Biochemist: The target is rat diazepam-binding inhibitor-like 5: MSQVEFEMACASLKQLKGPLSDQEKLLVYSFYKQATQGDCNIPVPPATDVKAKAKWEAWMVNKGMSKMDAMRIYIAKVEELKKNETC

The starting antibody Fv, numbered sequentially along each chain, is: VH: EVQLVQSGAEVKKPGASVKVSCKASGYTSTFSRIHWVRQAPGQGLEWIGGILSVAGYTKYRQKFQGRVTMTADTSTSTVYMELSSLRSEDTAVYYCARLDLEYVPGSGVLALDVWGQGTLVTVSS VL: DVQVTQSPSSLSASVGDRVTITCRSSQSLIDPNGHNDLSWYLHKPGKAPQLLIYEGSNLASGVPDRFSGSGSGTDFTLTISSLQPEDFATYYCMQFKGFINTFGQGTKVEIK

Predicted starting complex, target first:
């Protein structure tokens, strides 16, 4: 799995026509963070910041996943999202 | 309130396969990780593997690699563990457990907080 | 795989005794945020395991404060300050470094 394929997936995501659901955004975000920075390395946000807390949780649940595997999952998810738009 | 409900007891012959289900009831996040743990008679707890259900991402303890498969059906909130080429040593109670990240005061770290009731798998001739 | 080893494998104790169980990891369990990826569980026959301690030292909700966890990195300790009749059980540490996880072999606490 190469960095180039990952970067192409990032670019392809920006080209999608329709808005992503909140859940799709969290999925993509979580694997992107795991792929680029590894395990979650920031403290838990305040519970009052619901959006930040959700993002933190989505990233943290990937703990232990290798950067390479996170890249593979990210690429596969972006391809899935592209397929859902063509119909 | 989250509960994990497992499929019923199984009796199998050596060489067969078993597939145990684990269904989450109540509200659950799509970002859950499910672990499978077993205890054979007279033995301690043994981790088998885990699955990140939203991605179908799995890792298995090396001793089970090649004999175990974990899958998820996110539409029914169910995960499955299939163990093949069964031997008498695989007789055990099999547990699923959720790795929960739900914030609790003083928490924010992964732990196995919700467990299924267990599924007895007996392998005998 | 990261291995964890408990000591002792079993012990006999009386109600009121102080009980100490150790867990040693083959690798440091400190994560990027400085937390120890080590949890402690209680297991009684016929019941599912119960979480006692997470992150090495944090008491899980509903767990009596006679239980405490200490240690960091590779060496961890579970302490029961005054053993109660309901505490006769088998105790396990579990490491949560990486996606592959392992339990210690267990420590059986028996009535003397």
């Amino acid at each position: 799995m190469s960095q180039v394929e990952f970067e192409m997936a990032c670019a392809s995501l920006k080209q999608l026509k329709g808005p992503l659901s909140d859940q799709e955004k969290l999925l993509v975000y979580s694997f992107y963070k795991q792929a680029t920075q590894g395990d979650c390395n920031i403290p838990v946000p305040p519970a009052t910041d619901v959006k930040a807390k959700a993002k933190w949780e989505a990233w943290m649940v990937n703990k232990g996943m290798s950067k390479m595997d996170a890249m593979r999952i990210y690429i596969a998810k972006v391809e899935e999202l592209k397929k859902n738009e063509t119909c | 309130e989250v509960q994990l409900v497992q499929s019923g007891a199984e009796v199998k012959k050596p060489g067969a396969s078993v597939k145990v289900s684990c269904k989450a009831s109540g509200y659950t996040s799509t970002f859950s990780r499910i672990h499978w743990v077993r205890q054979a008679p007279g033995q301690g707890l043994e981790w088998i593997g885990g699955i990140l259900s939203v991605a179908g991402y799995t890792k298995y303890r090396q001793k089970f690699q090649g004999r175990v498969t974990m899958t998820a059906d996110t539409s029914t909130s169910t995960v499955y563990m299939e163990l093949s080429s069964l031997r008498s040593e695989d007789t055990a109670v099999y547990y699923c457990a959720r790795l929960d990240l739900e914030y609790v005061p003083g928490s924010g770290v992964l732990a196995l907080d919700v467990w299924g009731q267990g599924t007895l798998v007996t392998v005998s001739s | 795989d990261v291995q964890v080893t408990q000591s002792p494998s079993s012990l006999s104790a009386s109600v009121g005794d102080r009980v100490t169980i150790t867990c040693r990891s083959s690798q440091s369990l400190i994560d990027p945020n400085g937390h120890n990826d080590l949890s402690w569980y209680l297991h009684k026959p016929g019941k599912a395991p119960q979480l006692l301690i997470y992150e090495g030292s944090n008491l899980a909700s509903g767990v009596p404060d006679r239980f405490s966890g200490s240690g960091s990195g590779t060496d961890f300790t579970l302490t029961i300050s005054s053993l109660q009749p309901e505490d006769f059980a088998t105790y396990y540490c579990m490491q949560f470094k990486g996606f592959i996880n392992t339990f210690g072999q267990g420590t059986k606490v028996e009535i003397k």

Structural biologist: Every structure and binding outcome here is a computational prediction, not a measurement.

Biochemist: Do heavy-chain E102M and light-chain F99W together improve the fit to the target?

Structural biologist: Yes, predicted binding improves, making this the current lead. The larger light-chain ring keeps target G64 and reaches M65, while heavy-chain 102 stops grazing target E57, perhaps easing repulsion between acids. Heavy-chain Y103 and G106 gain hydrogen bonds to target E57 and V44, respectively, though packing on target V61 thins. Neither swap can take sole credit.

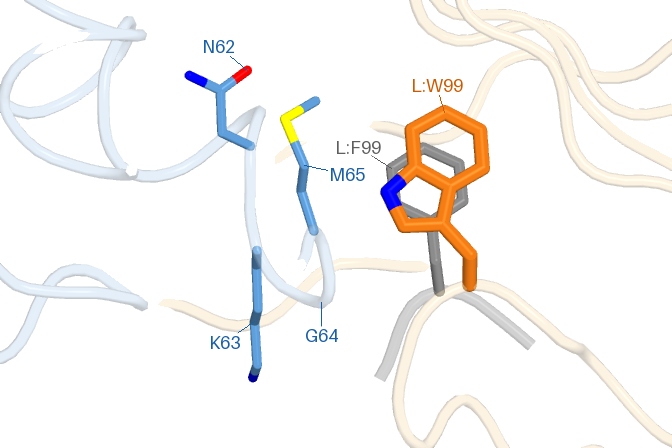
Light-chain F99W beside target G64 and M65, with the old side chain gray, the new one orange and target residues blue. These views use one predicted model apiece and draw its polar contacts as dashes; the text follows the consensus of the predictions, so the two can differ.

Biochemist: With light-chain F96S, is binding tightened or loosened?

Structural biologist: Tightened, by the look of the prediction, so it carries forward. In this background neither residue steadily touches the target, so contacts don't explain the gain.

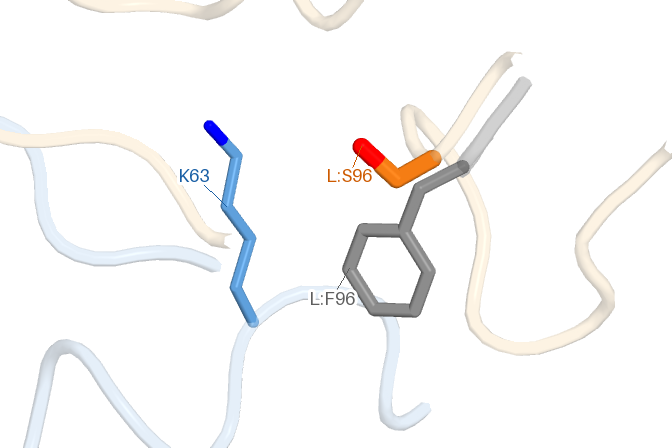
Light-chain F96S near target K63.

Biochemist: Assume heavy-chain T30I and light-chain P32I are introduced. Is binding predicted to drop?

Structural biologist: No, it's predicted to rise slightly, and both join the current lead. Heavy-chain 30 rests against target Q23 either way. Light-chain I32 settles against target N41, which proline only grazes, while light-chain N33 loses its packing there.

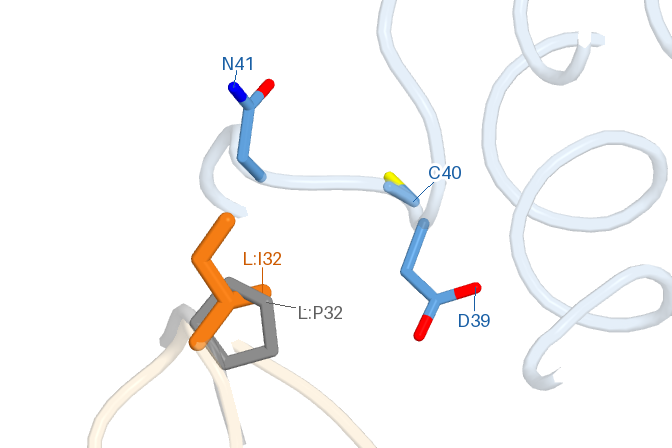
Light-chain P32I beside target D39, C40 and N41.

Biochemist: Does light-chain D37W improve complementarity?

Structural biologist: No, predicted binding worsens slightly, so aspartate stays. Tryptophan lies against target M60 and K63 but gives up a salt bridge to that lysine. The new packing probably doesn't quite repay the lost charge pairing.

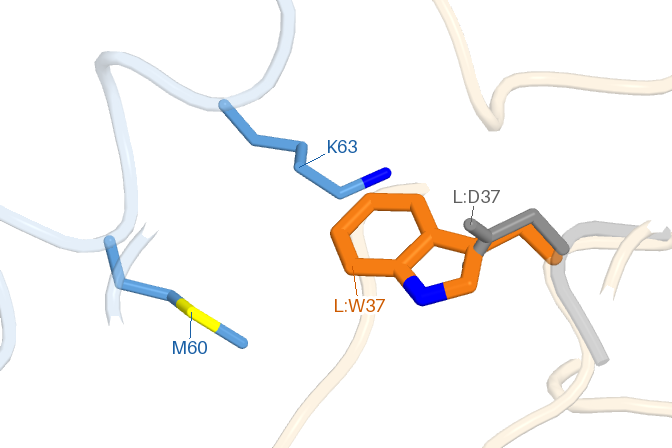
Light-chain D37W beside target M60 and K63.

Biochemist: Does heavy-chain S107G tighten or loosen binding?

Structural biologist: Seemingly neither, in the model, and the current lead stands. Both residues only brush target V44 and W56, so the serine hydroxyl appears to contribute little.

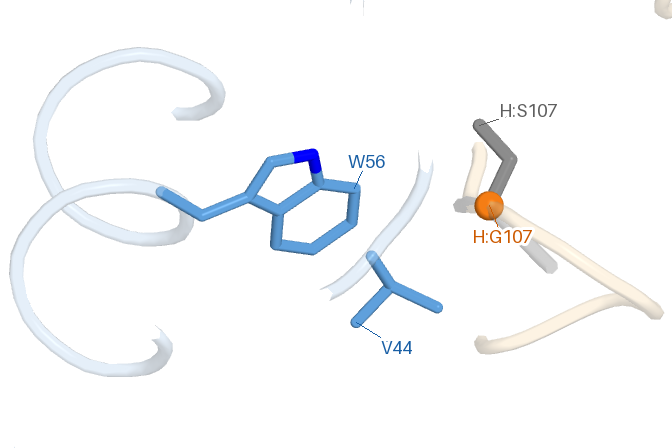
Heavy-chain S107G near target V44 and W56.

Biochemist: Suppose heavy-chain I30T restores the threonine. Should binding drop?

Structural biologist: No, it's predicted to stay level, and isoleucine remains. Threonine keeps the packing on target Q23 and adds a hydrogen bond to it. This hints that the earlier paired swap owes its slight gain to light-chain P32I.

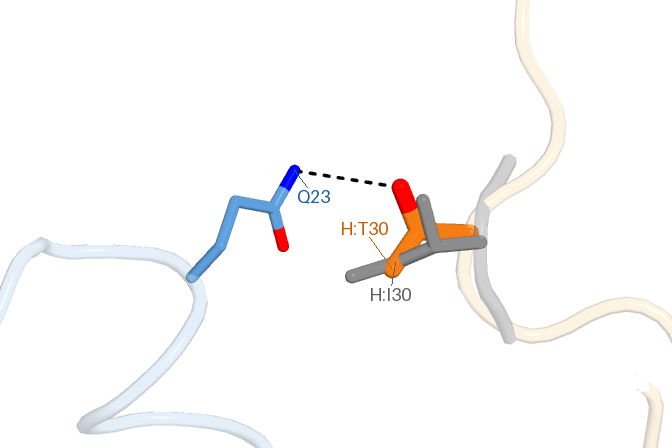
Heavy-chain I30T beside target Q23.

Biochemist: Do heavy-chain L101I and D113A improve the interface?

Structural biologist: No, computed binding is about unchanged, so neither is kept. Isoleucine, similar to leucine in size and greasiness, covers the same target W56, E57 and M60. Heavy-chain 113 has no stable target contact either way.

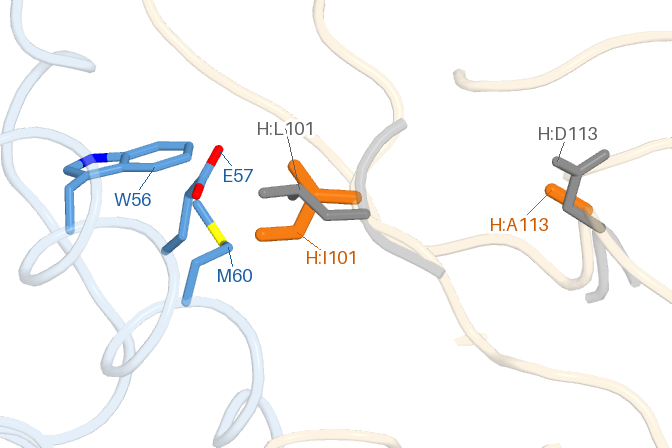
Heavy-chain L101I and D113A, with target W56, E57 and M60.

Biochemist: With heavy-chain I30N, is binding tighter or looser?

Structural biologist: Neither, going by the prediction, so the current lead holds. Like threonine, asparagine keeps the contact with target Q23 and adds a hydrogen bond. That bond may merely replace one with water.

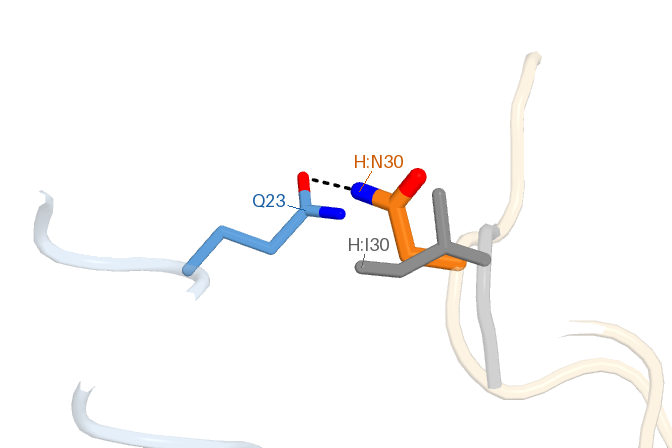
Heavy-chain I30N beside target Q23.

Biochemist: Assume light-chain W99N goes in. Is binding expected to fall?

Structural biologist: Yes, it's predicted to fall slightly, so tryptophan stays. Asparagine still meets target G64 but loses M65. A small polar side chain probably covers this patch less well than an aromatic ring.

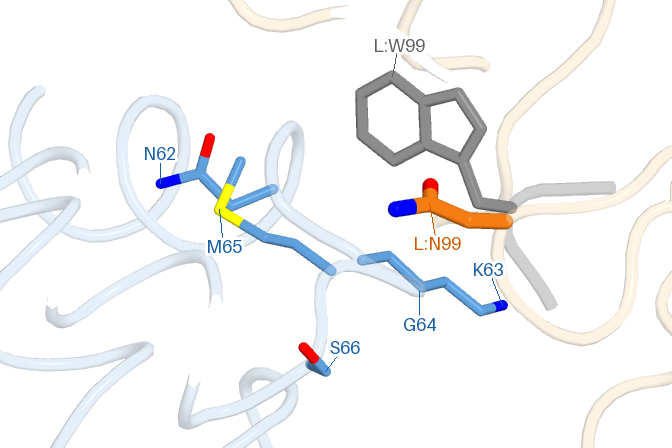
Light-chain W99N beside the target loop from N62 to S66.

Biochemist: Do heavy-chain Y103L and light-chain W99F make a better fit?

Structural biologist: No, modelled binding is much the same, and neither is adopted. Leucine keeps target W56 but loses K53 and the hydrogen bond to E57. Phenylalanine keeps target G64 but loses M65, so that loss alone may not explain asparagine's result. New contacts, heavy-chain I30 with target L27 and heavy-chain F31 with target V61, could compensate, though they also appear with asparagine.

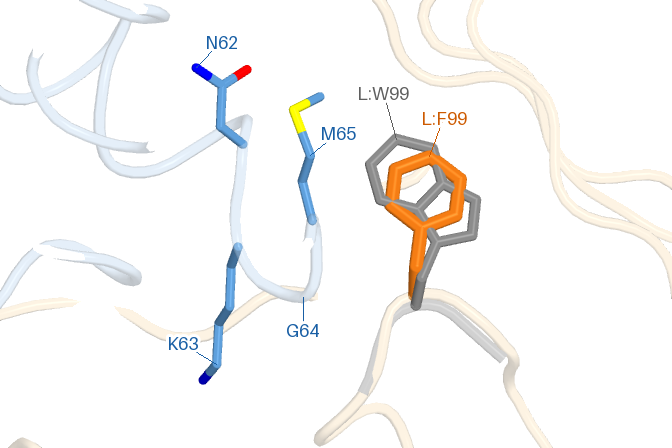
Light-chain W99F near target G64 and M65.

Biochemist: Is binding tightened or loosened by heavy-chain A55I?

Structural biologist: Apparently neither, as computed, so alanine remains. Both residues sit against target F31 and I73. This hydrophobic patch seems to accept extra bulk without rewarding it.

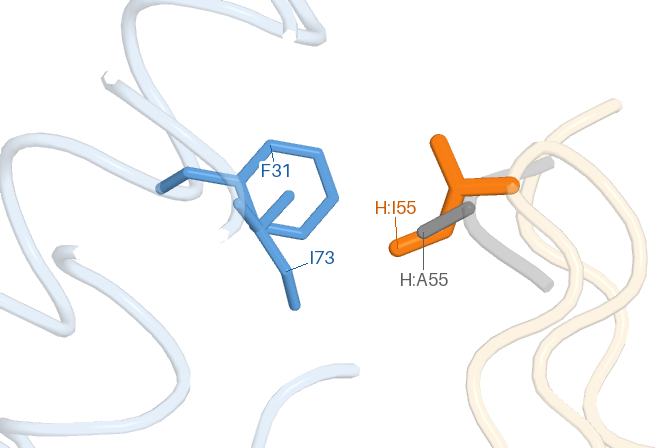
Heavy-chain A55I beside target F31 and I73.

Biochemist: Suppose a trial combines heavy-chain I30T and Y103F. Does binding drop?

Structural biologist: No, it's predicted to hold steady, leaving the current lead in place. Threonine again hydrogen-bonds to target Q23. Phenylalanine keeps target K53 and W56 but lacks the hydroxyl that bonds to E57, suggesting that bond is dispensable.

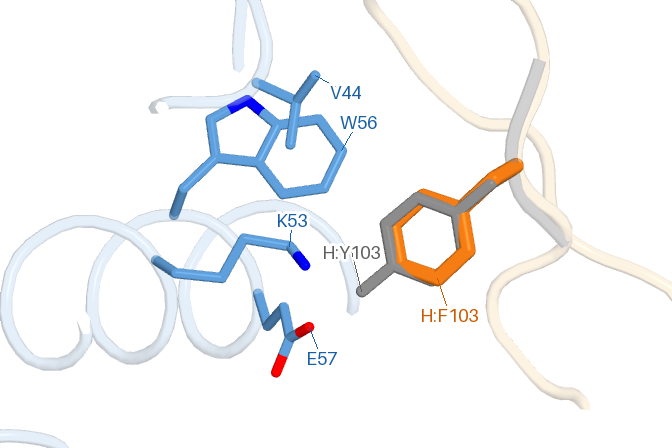
Heavy-chain Y103F among target V44, K53, W56 and E57.

Biochemist: Do heavy-chain S107R and light-chain I32M improve complementarity?

Structural biologist: No, predicted binding worsens, and both are set aside. Arginine, like serine, only skims target V44 and W56, while methionine trades target N41 for G38 and D39. Heavy-chain Y103 also loses its packing on target W56, as does light-chain D31 on target K63. Either swap could be responsible.

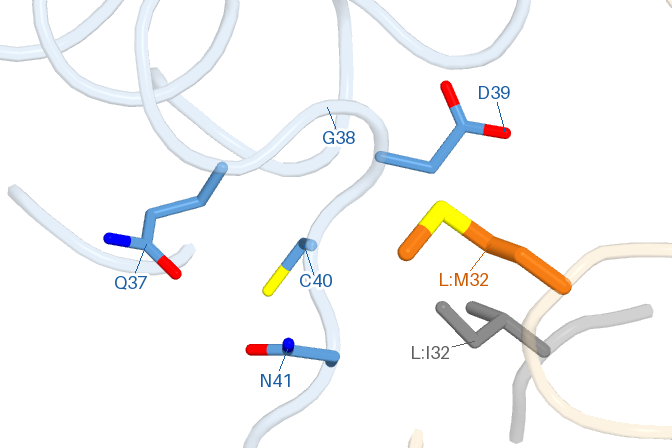
Light-chain I32M beside target G38, D39 and N41.

Biochemist: With heavy-chain L101R and light-chain I32P, is binding tightened or loosened?

Structural biologist: Seemingly neither, in the prediction, so the current lead stays. Arginine retains target W56, E57 and M60, adds V61 and hydrogen-bonds to the E57 backbone. Proline lets go of target N41, and heavy-chain G106 loses its backbone bond to target V44. Gains and losses may cancel.

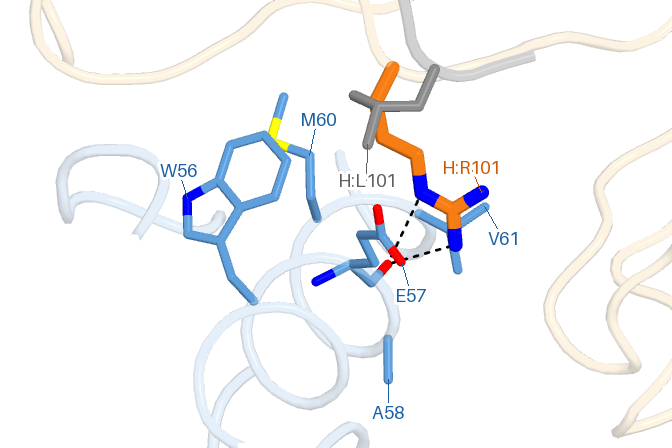
Heavy-chain L101R beside target W56, E57, M60 and V61.

Biochemist: Assume heavy-chain S107M and G108Y are introduced. Is binding predicted to drop?

Structural biologist: Yes, it's predicted to drop, so neither carries forward. Methionine loses serine's faint target contacts. Tyrosine presses against target W56 and M60, which glycine hardly reaches, but heavy-chain L101 loses target M60 and heavy-chain G106 loses its bond to target V44. The added bulk may distort the loop, though this trial doesn't separate the swaps.

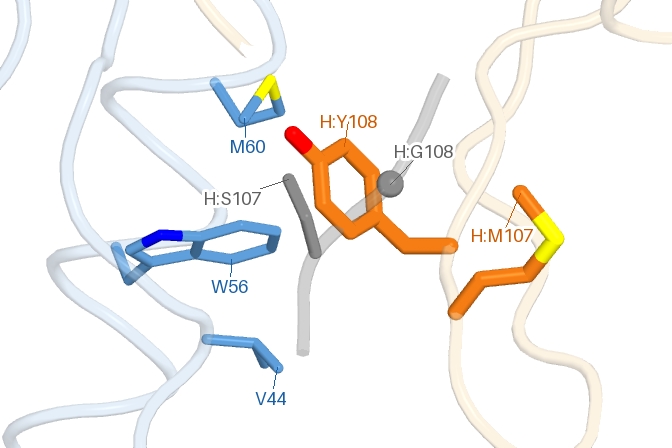
Heavy-chain G108Y and S107M near target V44, W56 and M60.

Biochemist: Which design ranks best overall?

Structural biologist: The one carrying heavy-chain T30I and E102M with light-chain P32I, F96S and F99W. It ranks far above the start, and its interface is confidently predicted.

Its sequence is: VH: EVQLVQSGAEVKKPGASVKVSCKASGYTSIFSRIHWVRQAPGQGLEWIGGILSVAGYTKYRQKFQGRVTMTADTSTSTVYMELSSLRSEDTAVYYCARLDLMYVPGSGVLALDVWGQGTLVTVSS VL: DVQVTQSPSSLSASVGDRVTITCRSSQSLIDINGHNDLSWYLHKPGKAPQLLIYEGSNLASGVPDRFSGSGSGTDFTLTISSLQPEDFATYYCMQSKGWINTFGQGTKVEIK

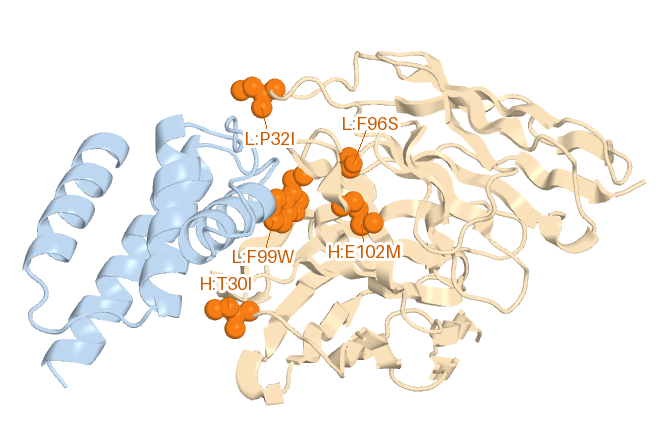
The whole final complex, with the target pale blue, the binder pale orange and side chains that differ from the start as orange spheres.

Biochemist: So what does this target want from a binder?

Structural biologist: The predictions favor nonpolar cover for its helices, alongside paired charges. Heavy-chain F31, L52, V54, A55 and Y57 cover the surface around target L27, F31 and I73. Heavy-chain K59 pairs with target D69, and heavy-chain R33 bonds to the backbone of target V61 and K63. Of those binder positions only 55 is varied, so the others' importance is inferred from structure.

Target K63 appears best served by acids, light-chain D31 and D37. The models also favor an aromatic at light-chain 99, serine over phenylalanine at light-chain 96 and, tentatively, isoleucine at light-chain 32. Heavy-chain 101 and 103 accept several side chains that reach target W56, and heavy-chain 30 is similarly permissive.

They argue against trading the light-chain 37 salt bridge for bulk, putting asparagine at light-chain 99, or combining a long residue at heavy-chain 107 with heavy-chain Y108 or light-chain M32. Extra contacts alone don't reliably improve predicted binding.